An aspartate sat on a strand in the middle of this site, its negative charge met by an arginine from the binder. It belonged to the target, a Na+-translocating membrane potential-generating system MpsC domain-containing protein from Bacillota, and the binder was a 122-residue nanobody. Every structure and binding verdict here came from computation, with no experiment behind it.

The target sequence, possibly a single domain: MTKERMNAIRIIDELIAYFFAQQITDINIDLDYGLSQTEISVQGPCKEEPADLDQLEDVLNSERQEELEEYYSSLLGENRNYHELNLLGALVDGADITFDNQQLSITVYRKRS

The starting nanobody: QVQLQESGGGLVQAGGSLRLSCAASGTFSSIITMGWYRQAPGKERELVASITRYDFTKYADSVKGRFTISRDNAKNTVYLQMNSLKPEDTAVYYCAVTARRSPGSYSYTNYWGQGTQVTVSS

Backbone model:
């Protein structure tokens, strides 16, 4: 499995973990694994806006850094708490978060090389 | 509040090219996505191409390889370069912008242009 495919799986894993933390279990995932870019979208019903969306927005739209990507990938990868948000930020180039009509949607973008 | 000014439509022979542009002006929060939709007579409006604020693009299968979307962030303008035009591309093309409803909000609203006619003759 290539490094880029492993990164896509890791991103999906962390996004699903975030949705589970918000008590969302009816989850839709869309992976567009293209030649030059990867787009991952996760959506589910959510009664109230999660309180930490501002923090999530800041982390996911931080500049991606290869050094941090490598560092966070070496930490306890099976621990599924909110402290893993820095891993998501290290793996993605940007994100769009929407909360509307009791639906949470997170779309993340990653460019290849 | 937000105005979308479209330009570049017209009549062209099959195999020809056109470039559409759409400038967004007025008061609005962060733009998430800009794009182009089209509607042919008797058909539903369909996405042609979109581009996010991170320059990630999507294209309808029918236009891949022929159309290119781009944006100029400084001008809040989106462009659609349409090459190798076919009669099937004949439609009204609408500029669309998705933006946050207000700063700090995670809800969004859509703004639409009035449309520009593209006609491709055989």
């Amino acid at each position: 499995m290539t490094k880029e495919r492993m990164n896509a799986i890791r991103i999906i894993d962390e996004l699903i973990a975030y949705f589970f933390a918000q008590q969302i279990t009816d989850i839709n995932i869309d992976l567009d694994y293209g030649l030059s870019q990867t787009e991952i979208s996760v959506q589910g019903p959510c009664k109230e806006e999660p309180a930490d969306l501002d923090q999530l927005e800041d982390v996911l739209n931080s500049e991606r850094q290869e050094e941090l990507e490598e560092y966070y990938s070496s930490l306890l990868g099976e621990n599924r708490n909110y402290h893993e948000l820095n891993l998501l930020g290290a793996l993605v180039d940007g994100a769009d978060i929407t909360f509307d009509n009791q639906q949470l949607s997170i779309t993340v973008y990653r460019k290849r090389s | 509040q937000v105005q979308l000014q479209e330009s570049g439509g017209g009549l062209v022979q099959a195999g020809g090219s056109l470039r559409l542009s759409c400038a967004a002006s007025g008061t609005f929060s962060s733009i998430i996505t800009m794009g182009w939709y089209r509607q042919a007579p008797g058909k539903e409006r369909e996405l042609v191409a979109s581009i996010t604020r991170y320059d990630f693009t999507k294209y309808a299968d029918s236009v891949k390889g022929r159309f290119t979307i781009s944006r100029d962030n400084a001008k809040n303008t989106v462009y659609l370069q349409m090459n190798s035009l076919k009669p099937e591309d004949t439609a009204v093309y609408y500029c669309a912008v998705t933006a946050r409803r207000s700063p700090g909000s995670y809800s969004y609203t859509n703004y639409w242009g009035q449309g520009t006619q593209v006609t491709v003759s055989s």

With both chains numbered sequentially, rather than by an antibody scheme, that aspartate was D96. The nanobody's CDR1 touched it through I32, while in CDR2, R53 formed salt bridges with both it and the target's helical E57. CDR3 lay against the target's I97 to D100. Each variant was built on the best design so far, the incumbent, and compared with it.

The first swap, Y108->T in CDR3, was predicted to strengthen binding. Tyrosine had only rested against the target's T98. Threonine kept that contact and hydrogen-bonded to the target's D100 through both backbone and side chain, while the binder's S107 also gained a bond to D100. A short hydroxyl side chain seemed well suited to that carboxylate, and this variant became the incumbent.

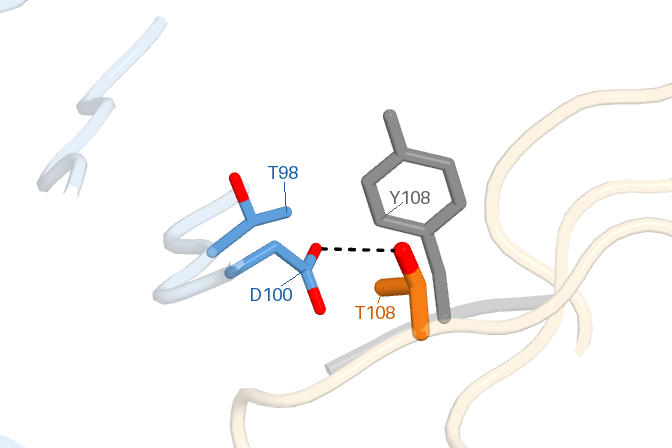
Y108->T beside target T98 and D100, with the old side chain in gray, the new one in orange and target residues in blue. Here and below, any dashes link polar atoms that lie close in one sampled model; only those that persist from model to model count as bonds in the text.

T57->Y in CDR2 left predicted binding about the same and was not kept. The incumbent's threonine only grazed the target's Q37. Tyrosine made a hydrogen bond there, but through its backbone, so the ring apparently added little.

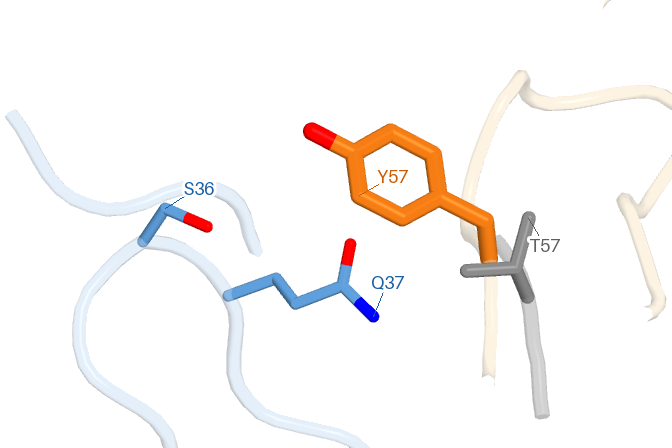
T57->Y near target S36 and Q37.

Back in CDR3, S107->H made no real difference to predicted binding. Histidine traded serine's bond to the target's D100 for packing on neighbouring F99 and a hydrogen bond to its backbone. The exchange looked even, and serine stayed.

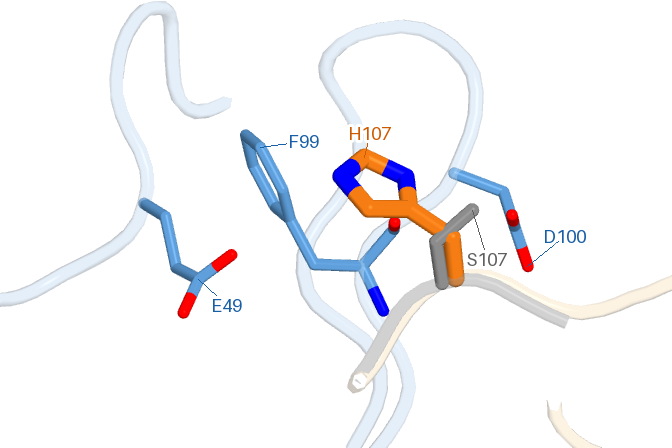
S107->H with target E49, F99 and D100.

With Y54->I in CDR2, the model found binding about as likely as before. Tyrosine had hydrogen-bonded to the target's N61 and A95 backbone while packing on G94, A95 and Y109. Isoleucine could only pack, against target D93, G94 and Y109, which suggested that tyrosine's polar contacts were dispensable. The incumbent stood.

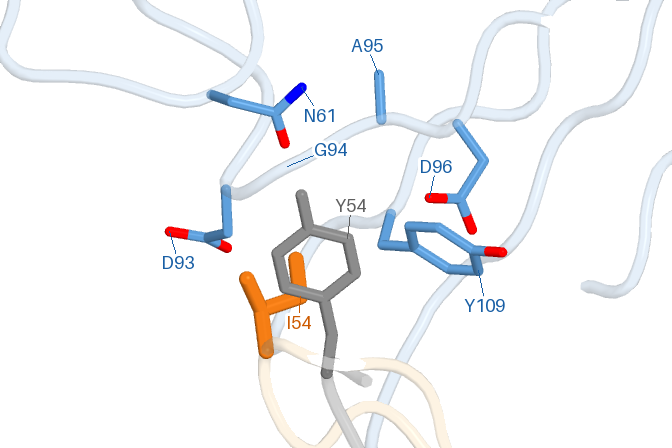
Y54->I among target N61, D93 to D96 and Y109.

The Y106->L variant, in CDR3, was predicted to bind worse and was dropped. Tyrosine had bridged the target's helix and strand, packing on L53, D54, E57, I97 and T98 and hydrogen-bonding to D54 and the helix backbone. Leucine kept the backbone pairing with target F99 but lost the helix bonds and the packing on D54, E57 and I97, probably for lack of reach and a polar tip. The binder's S107 also let go of D100.

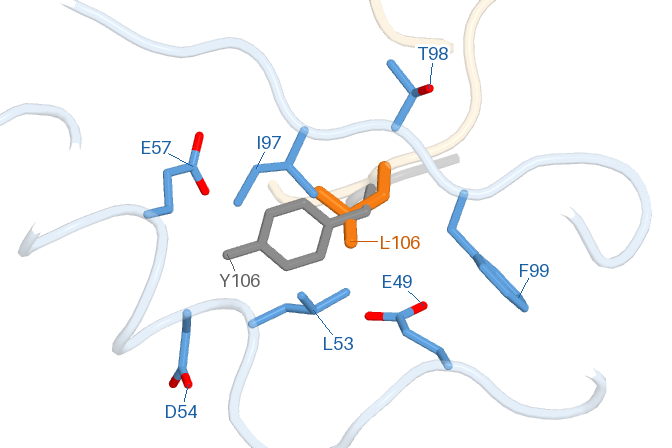
Y106->L with target E49, L53, D54, E57 and I97 to F99.

Next door, S107->L was predicted to weaken binding sharply. Leucine pressed against the target's D100, where serine had offered a hydrogen bond, and the binder's T108 lost its hold on both T98 and D100. A branched, oily group beside the carboxylate may have displaced this stretch of loop. Serine remained.

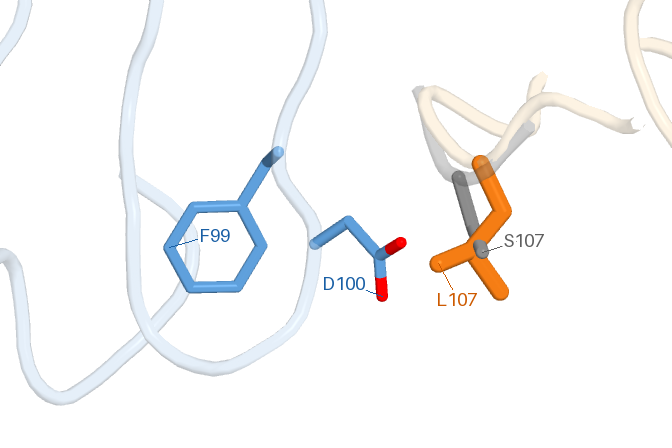
S107->L beside target F99 and D100.

Y54->N and R100->P, made together, left the nanobody far less likely to bind, by the model, and both were discarded. Y54 had gripped the target around A95, and R100 in CDR3 had hydrogen-bonded to the target's I97 backbone. Proline can donate no such bond and restricts a loop's shape, but the variant had no reliable docked structure, so neither swap could be singled out.

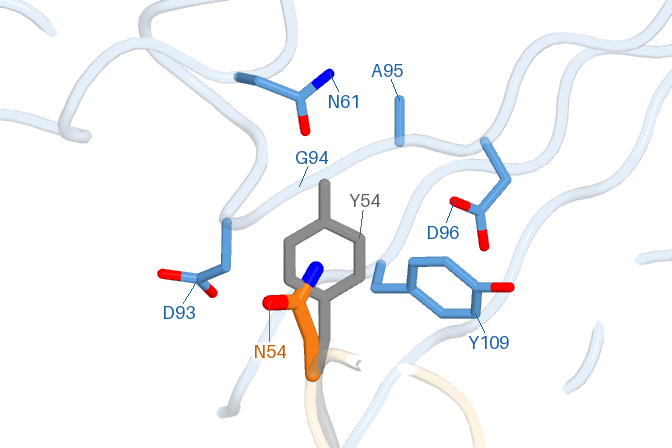
Y54->N, with the variant laid onto the earlier design's pose, near target N61, D93 to D96 and Y109.

Predicted binding weakened with F56->I in CDR2. Phenylalanine had covered the target's Q37, Y109, R110 and K111. Isoleucine no longer reached R110, and a new bond from the binder's Y54 backbone to K111 did not compensate. A broad ring probably covered this strand surface better, and F56 stayed.

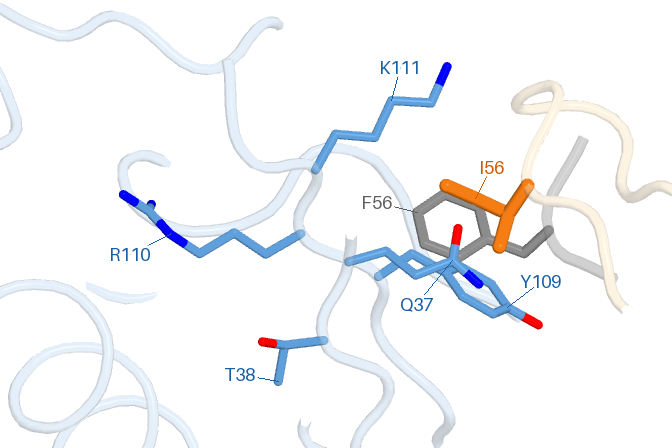
F56->I against target Q37, T38 and Y109 to K111.

Pairing R53->K with T57->S in CDR2 produced no clear change in predicted binding. Lysine lost arginine's salt bridges to the target's E57 and D96, serine brushed Q37 much as threonine had, and the binder's S107 lost its bond to D100. The contacts did not explain why this cost so little. Neither swap was carried forward.

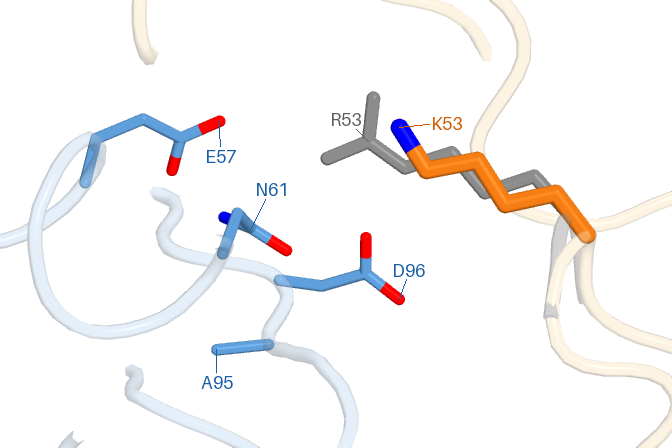
R53->K near target E57, N61, A95 and D96.

S107->G was predicted to bind about as well as the incumbent, which stayed in place. Glycine paired its backbone with the target's F99. The side-chain bonds from binder positions 107 and 108 to target D100 disappeared, but the binder's R101 formed a salt bridge there, perhaps making up the difference.

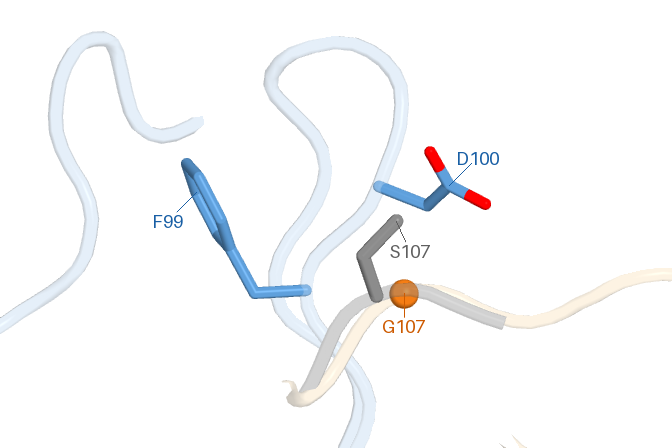
S107->G beside target F99 and D100.

The Y54->H variant was predicted to bind better. Histidine preserved the hydrogen bonds to the target's N61 and A95 backbone, still packed on G94 and Y109, and added a bond to D96. A smaller ring able to donate to that aspartate was a plausible source of the gain. This became the new incumbent.

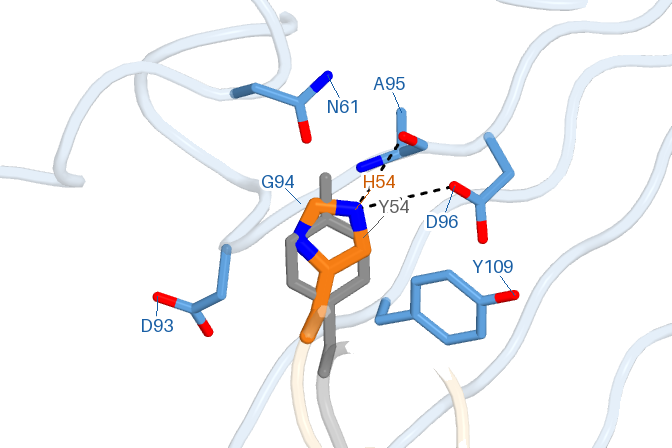
Y54->H among target N61, D93 to D96 and Y109.

Y106->R made binding less likely, by the model, and was set aside. Arginine formed salt bridges with the target's D54 and E57 and kept the F99 backbone pairing, yet lost tyrosine's packing on E57 and I97. Matching the helix's charge apparently could not replace the ring's fit.

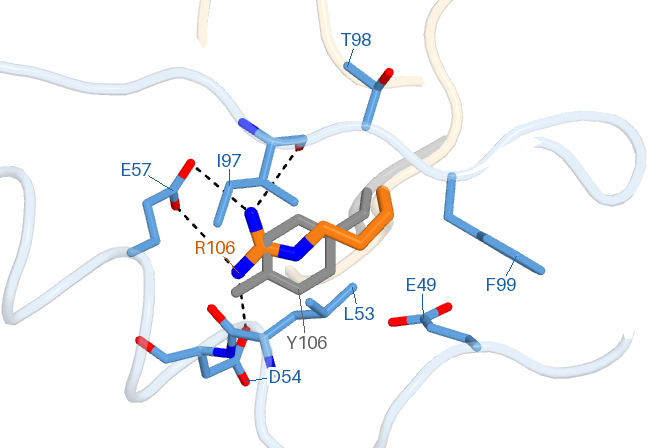
Y106->R with target E49, L53, D54, E57 and I97 to F99.

At the same position, Y106->H was predicted to weaken binding. Histidine still hydrogen-bonded to the target's D54 but, like leucine and arginine, touched E49 and no longer packed on E57 or I97. That shared loss suggested that tyrosine's shape mattered, and it was retained.

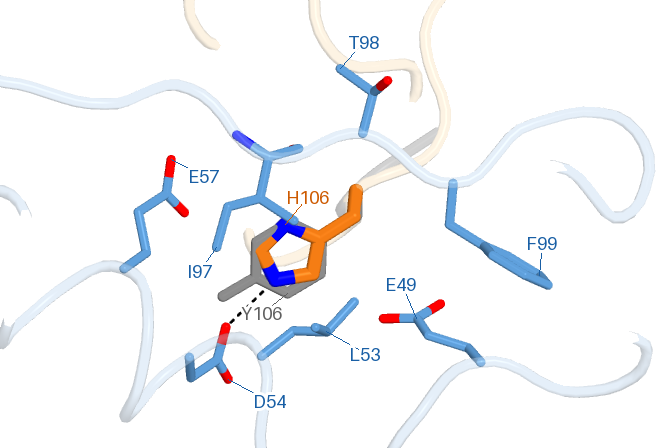
Y106->H with target E49, L53, D54, E57 and I97 to F99.

Together, I32->Y in CDR1 and H54->Q in CDR2 were predicted to strengthen binding. Where isoleucine had touched only the target's D96, tyrosine lay along D96, I97 and T98 and hydrogen-bonded to the I97 backbone, a contact the binder's R100 gave up. Glutamine lost the bond to target N61, kept those to A95 and D96, and bonded to K111 through its own backbone. The credit could not be divided, and both swaps entered the incumbent.

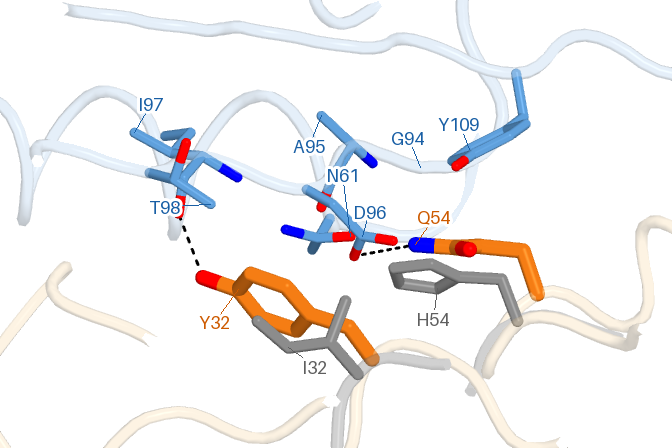
H54->Q and I32->Y with target N61, G94 to T98 and Y109.

Q54->M was predicted to bind worse, so glutamine stayed. Methionine packed on the target's D93, G94, Y109 and K111 but could not reproduce the hydrogen bonds to A95 and D96, and the binder's R53 lost its salt bridge to target E57. This fitted the idea that a donor to D96 was what distinguished the better residues here.

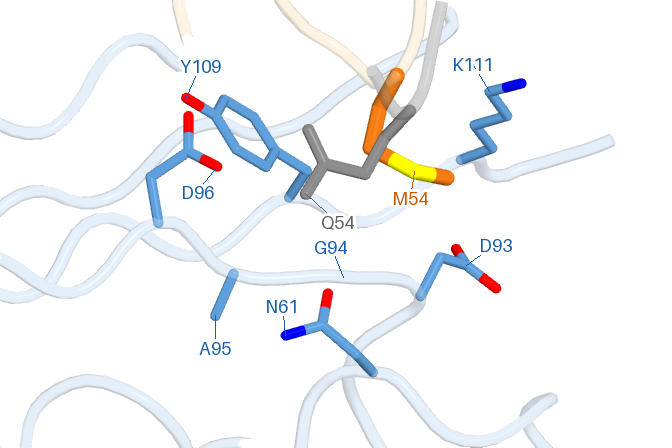
Q54->M among target N61, D93 to D96, Y109 and K111.

By the model, T108->H was less likely to bind and was passed over. Histidine kept the packing on target T98 and a side-chain bond to D100, but the backbone bond to D100 vanished. The original tyrosine had lacked it too, hinting that a ring here kept the main chain from settling close.

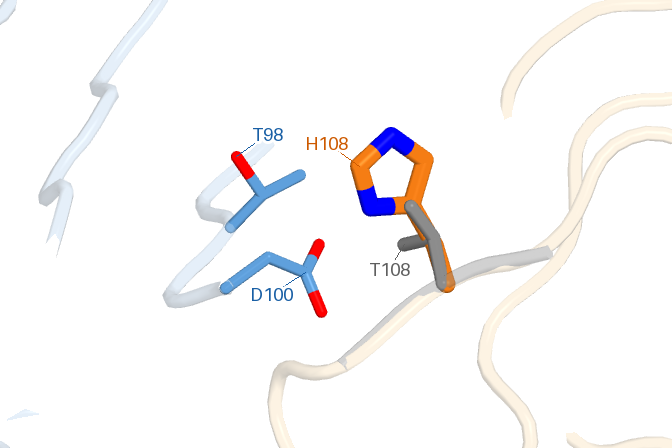
T108->H beside target T98 and D100.

For Y32->N, the model predicted much weaker binding. Asparagine only skimmed the target's D96, losing tyrosine's packing along the strand and its bond to the I97 backbone. The binder's R100 reclaimed that bond, but its Q54 lost contact with target D96 and Y109 while gaining a bond to N61. Asparagine was probably too short to cover the strand, and Y32 stayed.

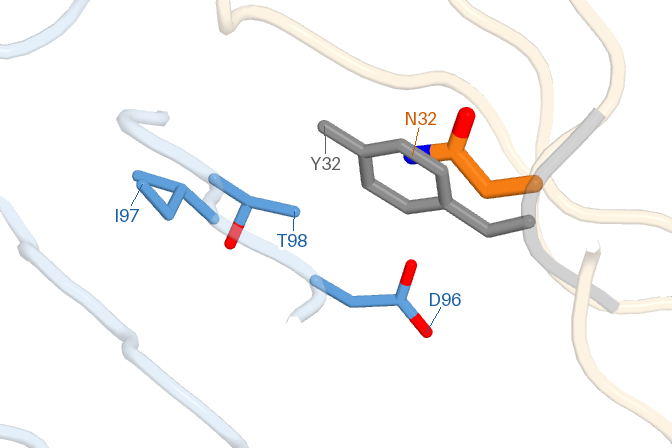
Y32->N against target D96, I97 and T98.

The best design overall carried I32->Y, Y54->Q and Y108->T. It had a confidently modelled interface and was predicted to bind far better than the starting nanobody.

Its sequence: QVQLQESGGGLVQAGGSLRLSCAASGTFSSIYTMGWYRQAPGKERELVASITRQDFTKYADSVKGRFTISRDNAKNTVYLQMNSLKPEDTAVYYCAVTARRSPGSYSTTNYWGQGTQVTVSS

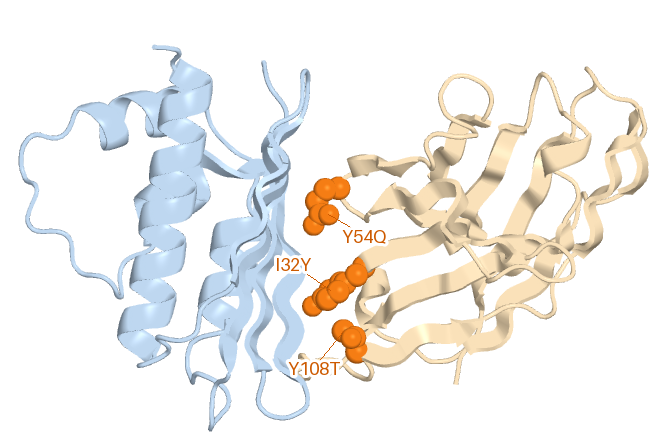
The final complex, with the target in pale blue, the binder in pale orange and side chains that differ from the start as orange spheres.

For this target, the predictions favored a binder that followed the strand from G94 to D100, combining aromatic packing with well-placed hydrogen-bond donors. On the nanobody, that meant tyrosine at 106 to span helix and strand, tyrosine at 32 to lie along target D96 to T98, and phenylalanine at 56 over target Q37 and Y109. They also favored histidine or glutamine at 54 to bond with target D96, and a compact threonine at 108 to bond with target D100.

The binder's R53, K58 and R100 supplied salt bridges to the acidic surface, though lysine at 53 was tolerated alongside serine at 57. Position 57 accepted tyrosine as well, and 107 accepted serine, histidine or glycine. The predictions argued most strongly against leucine at 107, asparagine at 32, and asparagine at 54 combined with proline at 100. They also disfavored methionine in place of Q54, isoleucine at 56, the rings tried at 108, and every replacement tried for Y106, even one with a complementary charge.